The starting design was a 119-residue nanobody (VHH) modelled against a helical surface of the lactose-specific EIIA component of the PTS system from Erysipelotrichales. All structures and binding effects described here were computed, and none was measured.

Target sequence: MDKTTELAFKLISLAGDAKSMAFEALAAARKKDFKAAEKMIQQCDEKINDAHQVQYQILTQECSGTCDVTLNFMMVHAQDHVMTTVLAKDLVEEQILLRKEISEK

Starting binder sequence: EVQLVESGGGLVQPGGSLRLSCAASGFLLSGLTESWVRQAPGKGLEWVATIIGSGGSTDYVDSVKGRFTISRDNAKKSLYLQMNSLRAEDTAVYYCAKLRMHTGEIRYRGQGTLVTVSS

Predicted starting complex, target first:
């Protein structure tokens, strides 16, 4: 497996974990367990940060002229997973906030 | 409700230093990117620095690189901006902000603390 495909799978895995944690946080908020929801969002953010560190590593290598990563469709797909996960987390946060507001009326 | 309160601004001579602090409280603090933004008199908001994640990834606008350092203390829920080698053009109201990750738009912002760099 080449380096690009290896990094792509890592990004997909991290994004998938983060996305799952975001939706679990929403499920917790639906049950009015906002403490658990907040903790799960924190865990989601840690996975997203891990994905961003992988992306930053690629950028750093490219700037230094030592990059052994080439773009392929798997890496493009992996970027889609990371970016859609970031959007999902932001939307889930707004939904958690809405659920908290409703629970306090 | 998330609340952000900045402090540490003041009057300082060119070449001087200041350390800004931001105290944060509220629900879902950990879900947002932490940044400093500033607004010079008569100007729009300018992004200054961002710190991402628990690992402390940082980024800065070119005009402050090497002079400003963003940091945070997760236990105290506090964000800091160490400003060294201050210049007149750094004069602004400084805000700590929590940004949405996917757009970089401000979700929460404090009231600001004024930094004046003048002889």
């Amino acid at each position: 497996m080449d380096k690009t495909t290896e990094l792509a799978f890592k990004l997909i895995s991290l994004a998938g974990d983060a996305k799952s944690m975001a939706f679990e946080a929403l499920a917790a908020a639906r049950k009015k367990d906002f403490k658990a929801a907040e903790k799960m969002i924190q865990q989601c953010d840690e996975k997203i940060n891990d994905a961003h560190q992988v992306q930053y590593q690629i950028l750093t290598q490219e700037c230094s002229g030592t990059c052994d990563v080439t773009l392929n469709f798997m890496m493009v797909h992996a970027q889609d997973h990371v970016m859609t996960t970031v959007l999902a987390k932001d939307l889930v946060e707004e939904q958690i906030l809405l659920r908290k507001e409703i629970s306090e009326k | 409700e998330v609340q952000l309160v900045e402090s540490g601004g003041g009057l300082v001579q060119p070449g001087g230093s200041l350390r800004l602090s931001c105290a944060a409280s509220g629900f879902l603090l950990s879900g947002l990117t932490e940044s400093w933004v500033r607004q010079a008199p008569g100007k729009g908001l300018e992004w200054v620095a961002t710190i991402i994640g628990s690992g402390g990834s940082t980024d800065y606008v070119d005009s402050v690189k090497g002079r400003f350092t963003i940091s945070r203390d997760n236990a105290k829920k506090s964000l800091y901006l160490q400003m060294n080698s201050l210049r007149a053009e750094d004069t602004a109201v400084y805000y700590c902000a929590k940004l949405r990750m996917h757009t970089g738009e401000i979700r929460y912002r404090g009231q600001g603390t004024l930094v004046t760099v003048s002889s």

Residues are numbered sequentially along each chain, not by an antibody scheme. In the binder's CDR1, F27 lay against target F34, E38, I96, L97 and K100, and L28 covered an overlapping patch that included target I41 and E93. Binder S30 rested on target Q42, and the backbone of binder G31 hydrogen-bonded to target K89. In CDR2, S57 hydrogen-bonded to target Q53. In CDR3, M101 and H102 together covered target I48, V86, L87 and K89 and hydrogen-bonded to target D90, while binder R100 and R107 each formed a salt bridge with target E94.

All mutations were in the binder. Each variant was compared with the parent sequence, meaning the best design up to that point.

## Variant 1: R100->Y

Adding R100->Y to the binder was predicted to leave binding about the same. The arginine had formed a salt bridge with target E94. Tyrosine hydrogen-bonded to that glutamate instead and lay against both it and target D90, which may have offset the loss of the charge pair. Binder L28 lost its contacts with target E38 and I41, while binder L29 reached target E93 and L97. The starting design remained the parent sequence.

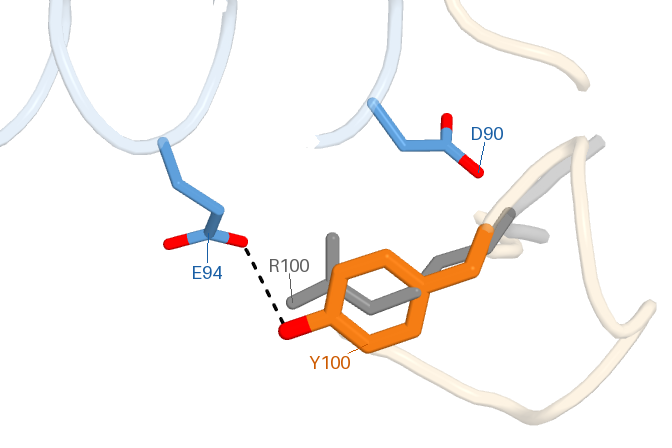
R100->Y beside target D90 and E94, with the old side chain in gray, the new one in orange and target residues in blue. Here and below, any dashes link polar atoms that lie close in one sampled model; the discussion ignores those that don't recur across predictions.

## Variant 2: I52->S

Under I52->S, predicted affinity for the target went up. The isoleucine in CDR2 had only grazed target N49, and serine made similarly faint contact with target E46 and N49. The pose shifted, however: binder L29 settled on target E38, E93 and L97, while binder F27 left target F34, E38 and I96. A small polar residue may have let the loop sit more easily against this polar stretch of helix. The variant became the parent sequence.

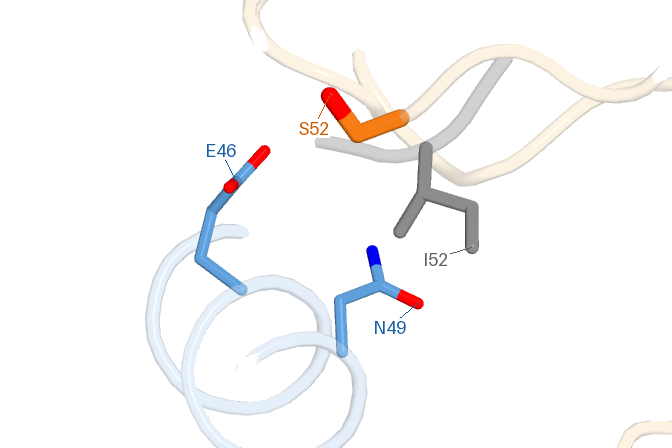
I52->S near target E46 and N49, with the old binder superposed on the new pose.

## Variant 3: M101->P

The affinity prediction for M101->P was a large decline from the parent sequence. Methionine had packed against target I48 and K89, with its backbone hydrogen-bonded to target D90. The proline variant could not be placed reliably on the target. Proline has neither a backbone amide hydrogen nor methionine's reach, and it restricts loop shape, so it probably disrupted both interactions. It was not kept.

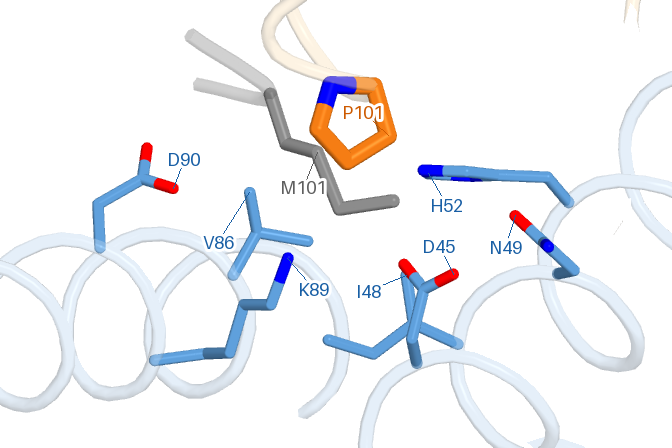
M101->P among target residues including I48, V86, K89 and D90.

## Variant 4: S57->L

Relative to the parent sequence, S57->L greatly reduced modelled binding. This CDR2 serine made only marginal contact with target Q53 in the parent, and the variant had no dependable bound arrangement. A larger, nonpolar side chain may have suited the polar surroundings poorly, but so slight a contact did not explain the size of the effect. Serine was retained.

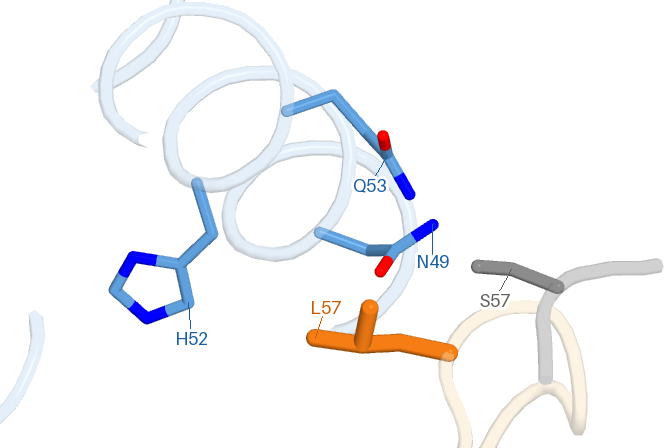
S57->L near target N49, H52 and Q53.

## Variant 5: F27->N

Predicted binding deteriorated sharply after F27->N. In the parent, the phenylalanine only brushed target L97 and K100, yet with asparagine the binder's position became uncertain. The ring had covered a largely hydrophobic patch in the starting design, so the parent model may have understated a role that a small amide could not fill. The mutation was dropped.

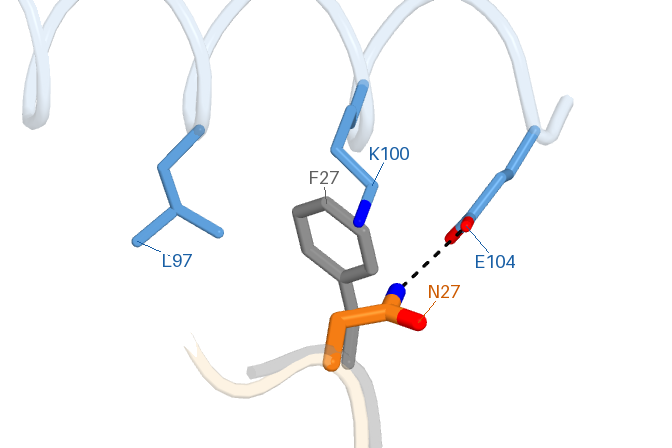
F27->N near target L97, K100 and E104.

## Variant 6: H102->L

Introducing H102->L was expected to make little difference to binding. Leucine preserved the packing against target V86 and L87 and the backbone hydrogen bond to target D90, but lost histidine's other contacts with that aspartate. This suggested that the side-chain hydrogen bond was dispensable. In CDR1, F27 returned to target F34, E38 and I96 as binder L29 withdrew. The parent sequence was unchanged.

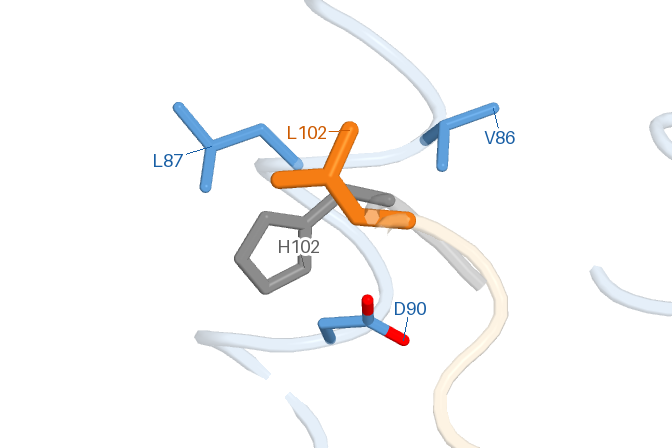
H102->L beside target V86, L87 and D90.

## Variant 7: S30->T

With S30->T, computed affinity held steady. Both residues made backbone hydrogen bonds to target E38 and Q42 and a side-chain hydrogen bond to E38, consistent with their shared hydroxyl group. Binder S57 also regained its hydrogen bond to target Q53, without evident benefit. The mutation was not carried forward.

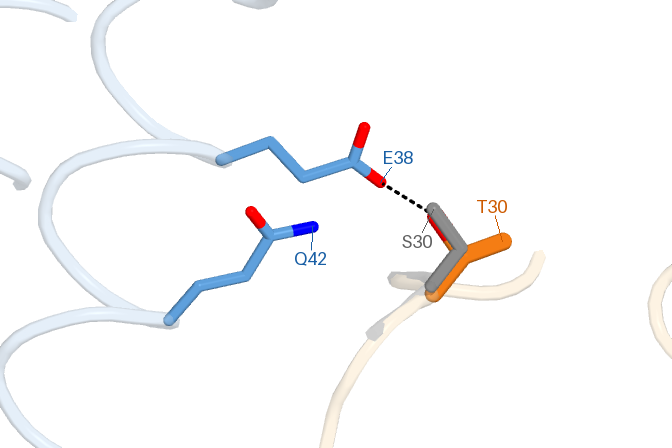
S30->T beside target E38 and Q42.

## Variant 8: R107->P

For R107->P, the prediction was a decline in affinity from the parent sequence. Arginine had formed salt bridges with target E93 and E94, whereas proline made no lasting contact. Binder M101 also lost its hold on target I48, K89 and D90, suggesting a wider disturbance of CDR3. New contacts from binder R100 and Y108 to target E94 apparently did not compensate, and arginine was retained.

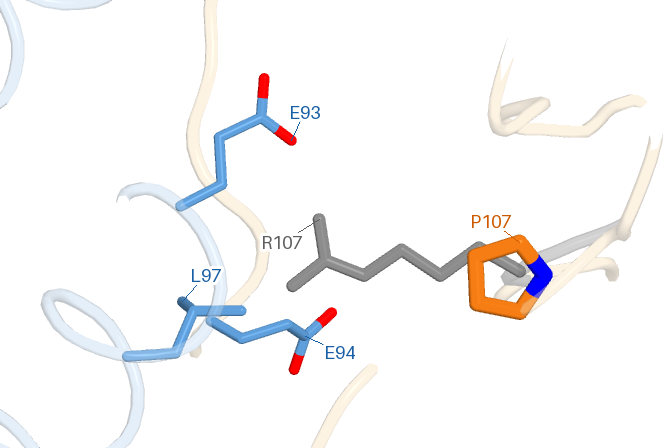
R107->P near target E93, E94 and L97.

## Variant 9: L29->H

The L29->H variant did essentially nothing to predicted binding. Leucine had lain against target E38, E93 and L97, while histidine only skimmed E38, and binder S30 lost its hydrogen bonds to that glutamate. Binder F27 meanwhile recovered target F34, E38 and I96, so CDR1 appeared able to cover this region in more than one way. The parent sequence stood.

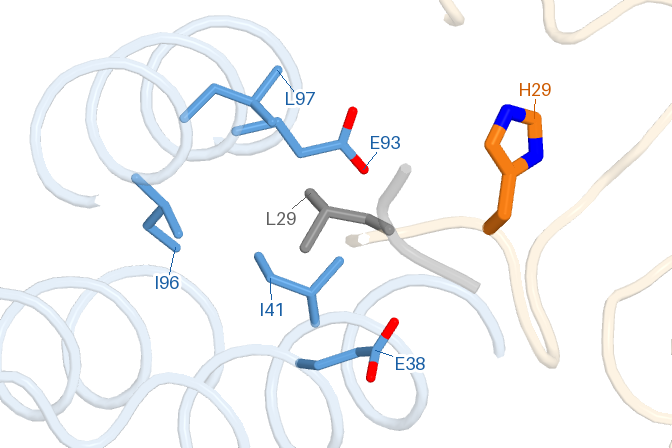
L29->H near target E38, I41, E93, I96 and L97.

## Variant 10: G53->Y

Modelled binding deteriorated after G53->Y. The glycine backbone had hydrogen-bonded to target E46, and tyrosine exchanged that bond for packing against target Q42. Binder F27 again gained contacts at the expense of L29, but that exchange had also occurred in neutral variants. The likelier cause was therefore local, with a bulky side chain hindering the close approach of CDR2. Glycine was kept.

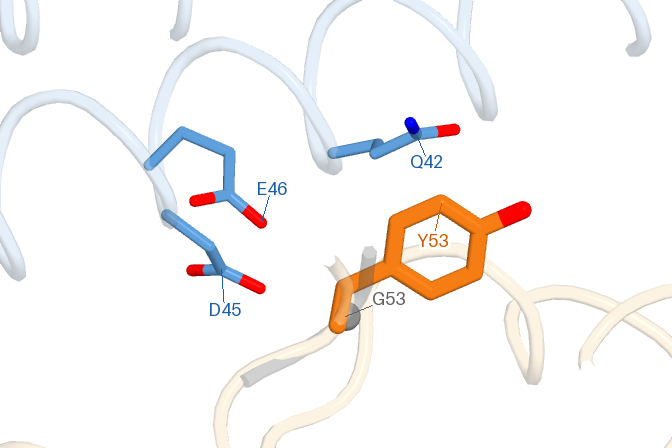
G53->Y near target Q42, D45 and E46.

## Variant 11: K98->H + R100->Y

Adding K98->H + R100->Y was predicted to make binding tighter. Binder K98 had formed a salt bridge with target E93 but also lay near the positive charge of target K89. Histidine, usually uncharged, hydrogen-bonded to E93 and may have relieved that repulsion. Binder Y100 replaced the salt bridge to target E94 with a hydrogen bond and rested on target D90. Binder R107 and Y108 gained packing against target E94 and L97, respectively, while CDR1 lost some contacts.

R100->Y alone had been neutral in the starting design, but K98->H was never tried alone, so the gain could have required both. The pair was carried into the new parent sequence.

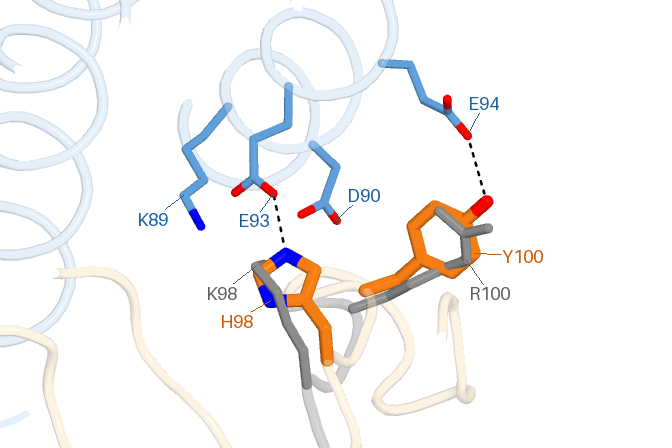
K98->H + R100->Y beside target K89, D90, E93 and E94.

## Variant 12: D59->A

Under D59->A, predicted affinity stayed level. The aspartate had made only glancing contact with target Y56, and alanine made no persistent contact, as expected for a peripheral CDR2 position. The mutation was not adopted.

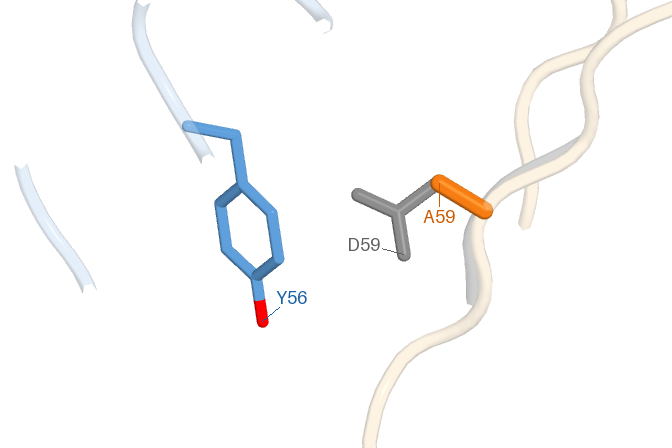
D59->A near target Y56.

## Variant 13: G53->K

The computed result for G53->K was a steep fall in affinity from the parent sequence. Glycine had lightly touched target D45, E46 and N49, and no reliable complex emerged with lysine. Although the nearby acidic residues might seem to invite a positive charge, both lysine and tyrosine fared poorly here. The position probably needed glycine's small size or backbone freedom, and the parent sequence was retained.

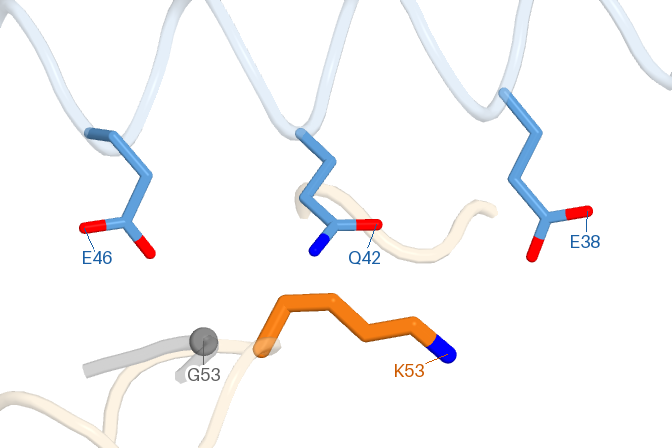
G53->K near target E38, Q42 and E46.

## Variant 14: H98->D + R107->H

Relative to the parent sequence, H98->D + R107->H severely reduced predicted binding. Binder H98 had hydrogen-bonded to target E93, and binder R107 had paired with target E93 and E94. The variant could not be positioned with confidence. Adding a negative charge and removing a positive one beside these glutamates was plausibly unfavorable on both counts, though the two effects were not separated. Neither mutation was kept.

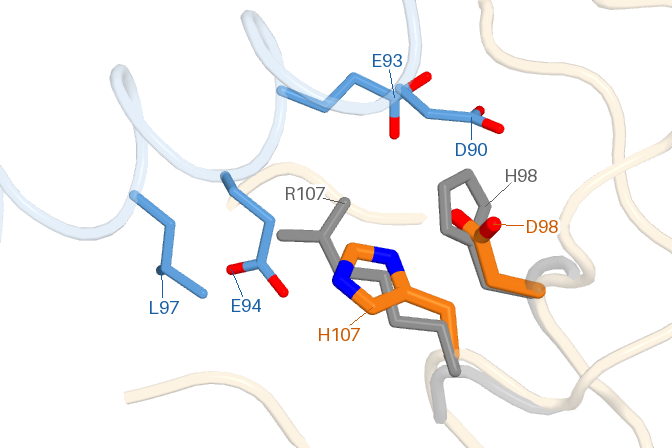
H98->D + R107->H near target D90, E93, E94 and L97, with the variant superposed on the parent's pose.

## Variant 15: E34->M

Predicted binding improved after E34->M. Neither glutamate nor methionine at this binder position made sustained contact with the target, so direct contacts did not explain the gain. Binder F27 regained target F34 and I96, and the backbone of binder L28 hydrogen-bonded to target E38. Binder H98 lost its bond to target E93, and binder R107 and Y108 lost some packing. Methionine may have altered how the loops were supported, or helped by removing a negative charge from a binder facing an acidic surface. The variant became the parent sequence.

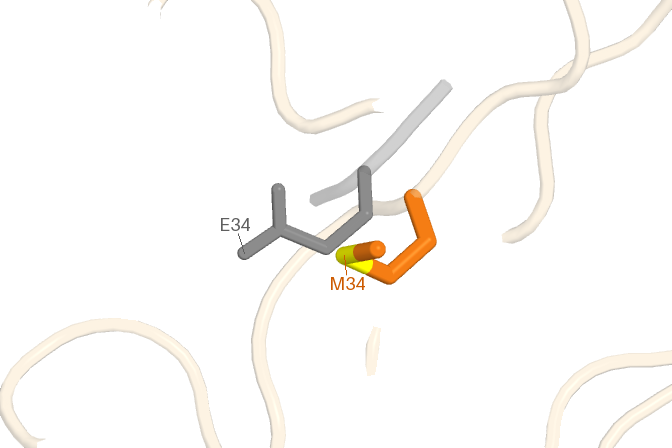
E34->M in the binder, with no target residue close enough to be drawn.

## Variant 16: R107->N

Introducing R107->N was expected to make binding much weaker. Arginine had lain against target E93 and formed salt bridges with both E93 and E94, whereas the asparagine variant gave no trustworthy pose. A short, neutral amide could supply neither the reach nor the charge, which suggested that the earlier loss with proline reflected more than backbone strain. The mutation was discarded.

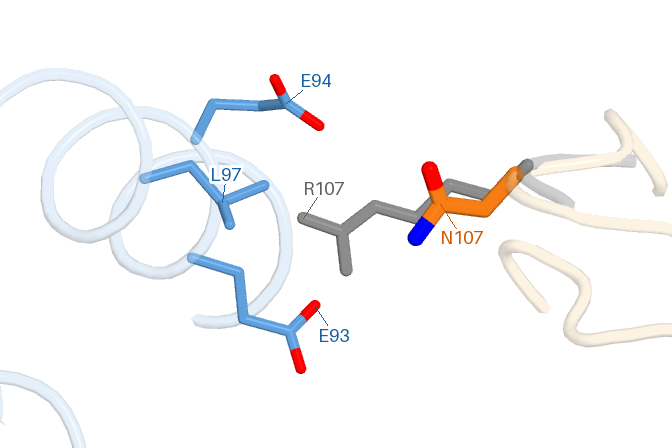
R107->N near target E93, E94 and L97, with the variant superposed on the parent's pose.

## Variant 17: F27->G

With F27->G, computed affinity went down steeply. Phenylalanine had covered target F34, E38, I96, L97 and K100, while glycine scarcely reached E38. The losses extended across the loops: binder L28 lost its hydrogen bond to target E38, binder S52 left target N49, and binder H102 left target V86. Contacts regained by binder H98 and R107 did not appear to offset this. Together with the asparagine result, this pointed to the ring as an anchor, and it was retained.

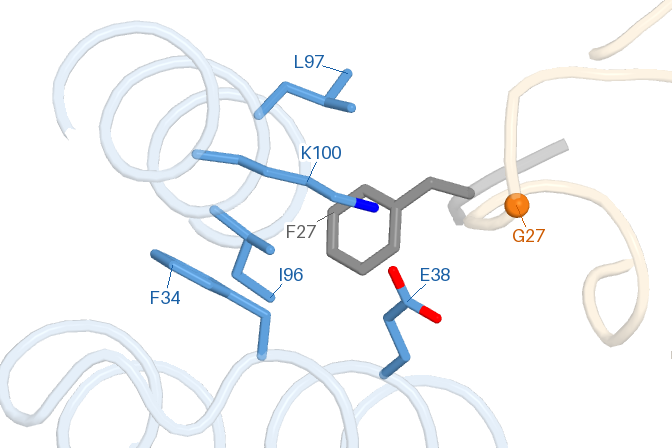
F27->G beside target F34, E38, I96, L97 and K100.

## The final design and the target's preferences

The best design of the series carried E34->M + I52->S + K98->H + R100->Y. It was predicted to bind far better than the starting design, and its interface was modelled with confidence.

Final binder sequence: EVQLVESGGGLVQPGGSLRLSCAASGFLLSGLTMSWVRQAPGKGLEWVATISGSGGSTDYVDSVKGRFTISRDNAKKSLYLQMNSLRAEDTAVYYCAHLYMHTGEIRYRGQGTLVTVSS

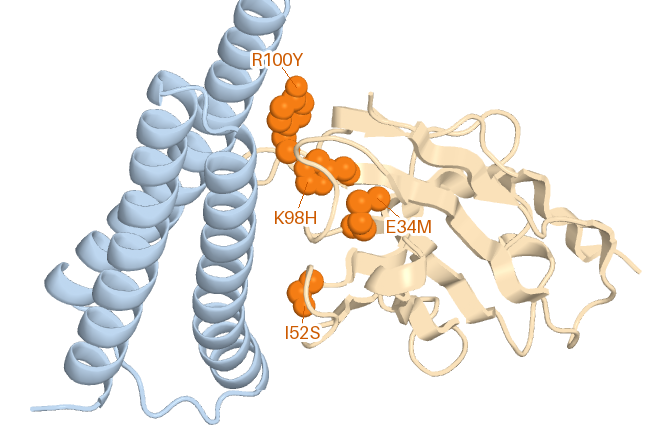
The whole final complex, with the target in pale blue, the binder in pale orange and the side chains that differ from the start as orange spheres.

The predictions favored a binder with hydrophobic anchors in CDR1 and CDR3 and a well-placed positive charge. Binder position 27 called for a large nonpolar side chain, with phenylalanine and the neighboring L28 covering the patch around target F34, I41, I96 and L97. Binder M101 supplied a flexible hydrophobic chain against target D45, I48 and K89, while either histidine or leucine at binder position 102 covered target V86 and L87. The backbone at both positions hydrogen-bonded to target D90. Binder position 107 called for a long, positive side chain to pair with target E93 and E94.

Positive charge was not favored everywhere, since histidine and tyrosine together at binder positions 98 and 100 outperformed lysine and arginine. Along the polar stretch of target D45, E46 and N49, the preferred design used small residues: binder T33 and S54 made hydrogen bonds, with serine at position 52 and glycine at 53 alongside. Away from direct contact, methionine was preferred to glutamate at binder position 34.

The binder changes to avoid, according to the predictions, were a small or polar residue at 27, bulk at 53, leucine at 57, proline at 101 and loss of the arginine at 107, whether alone or combined with aspartate at 98.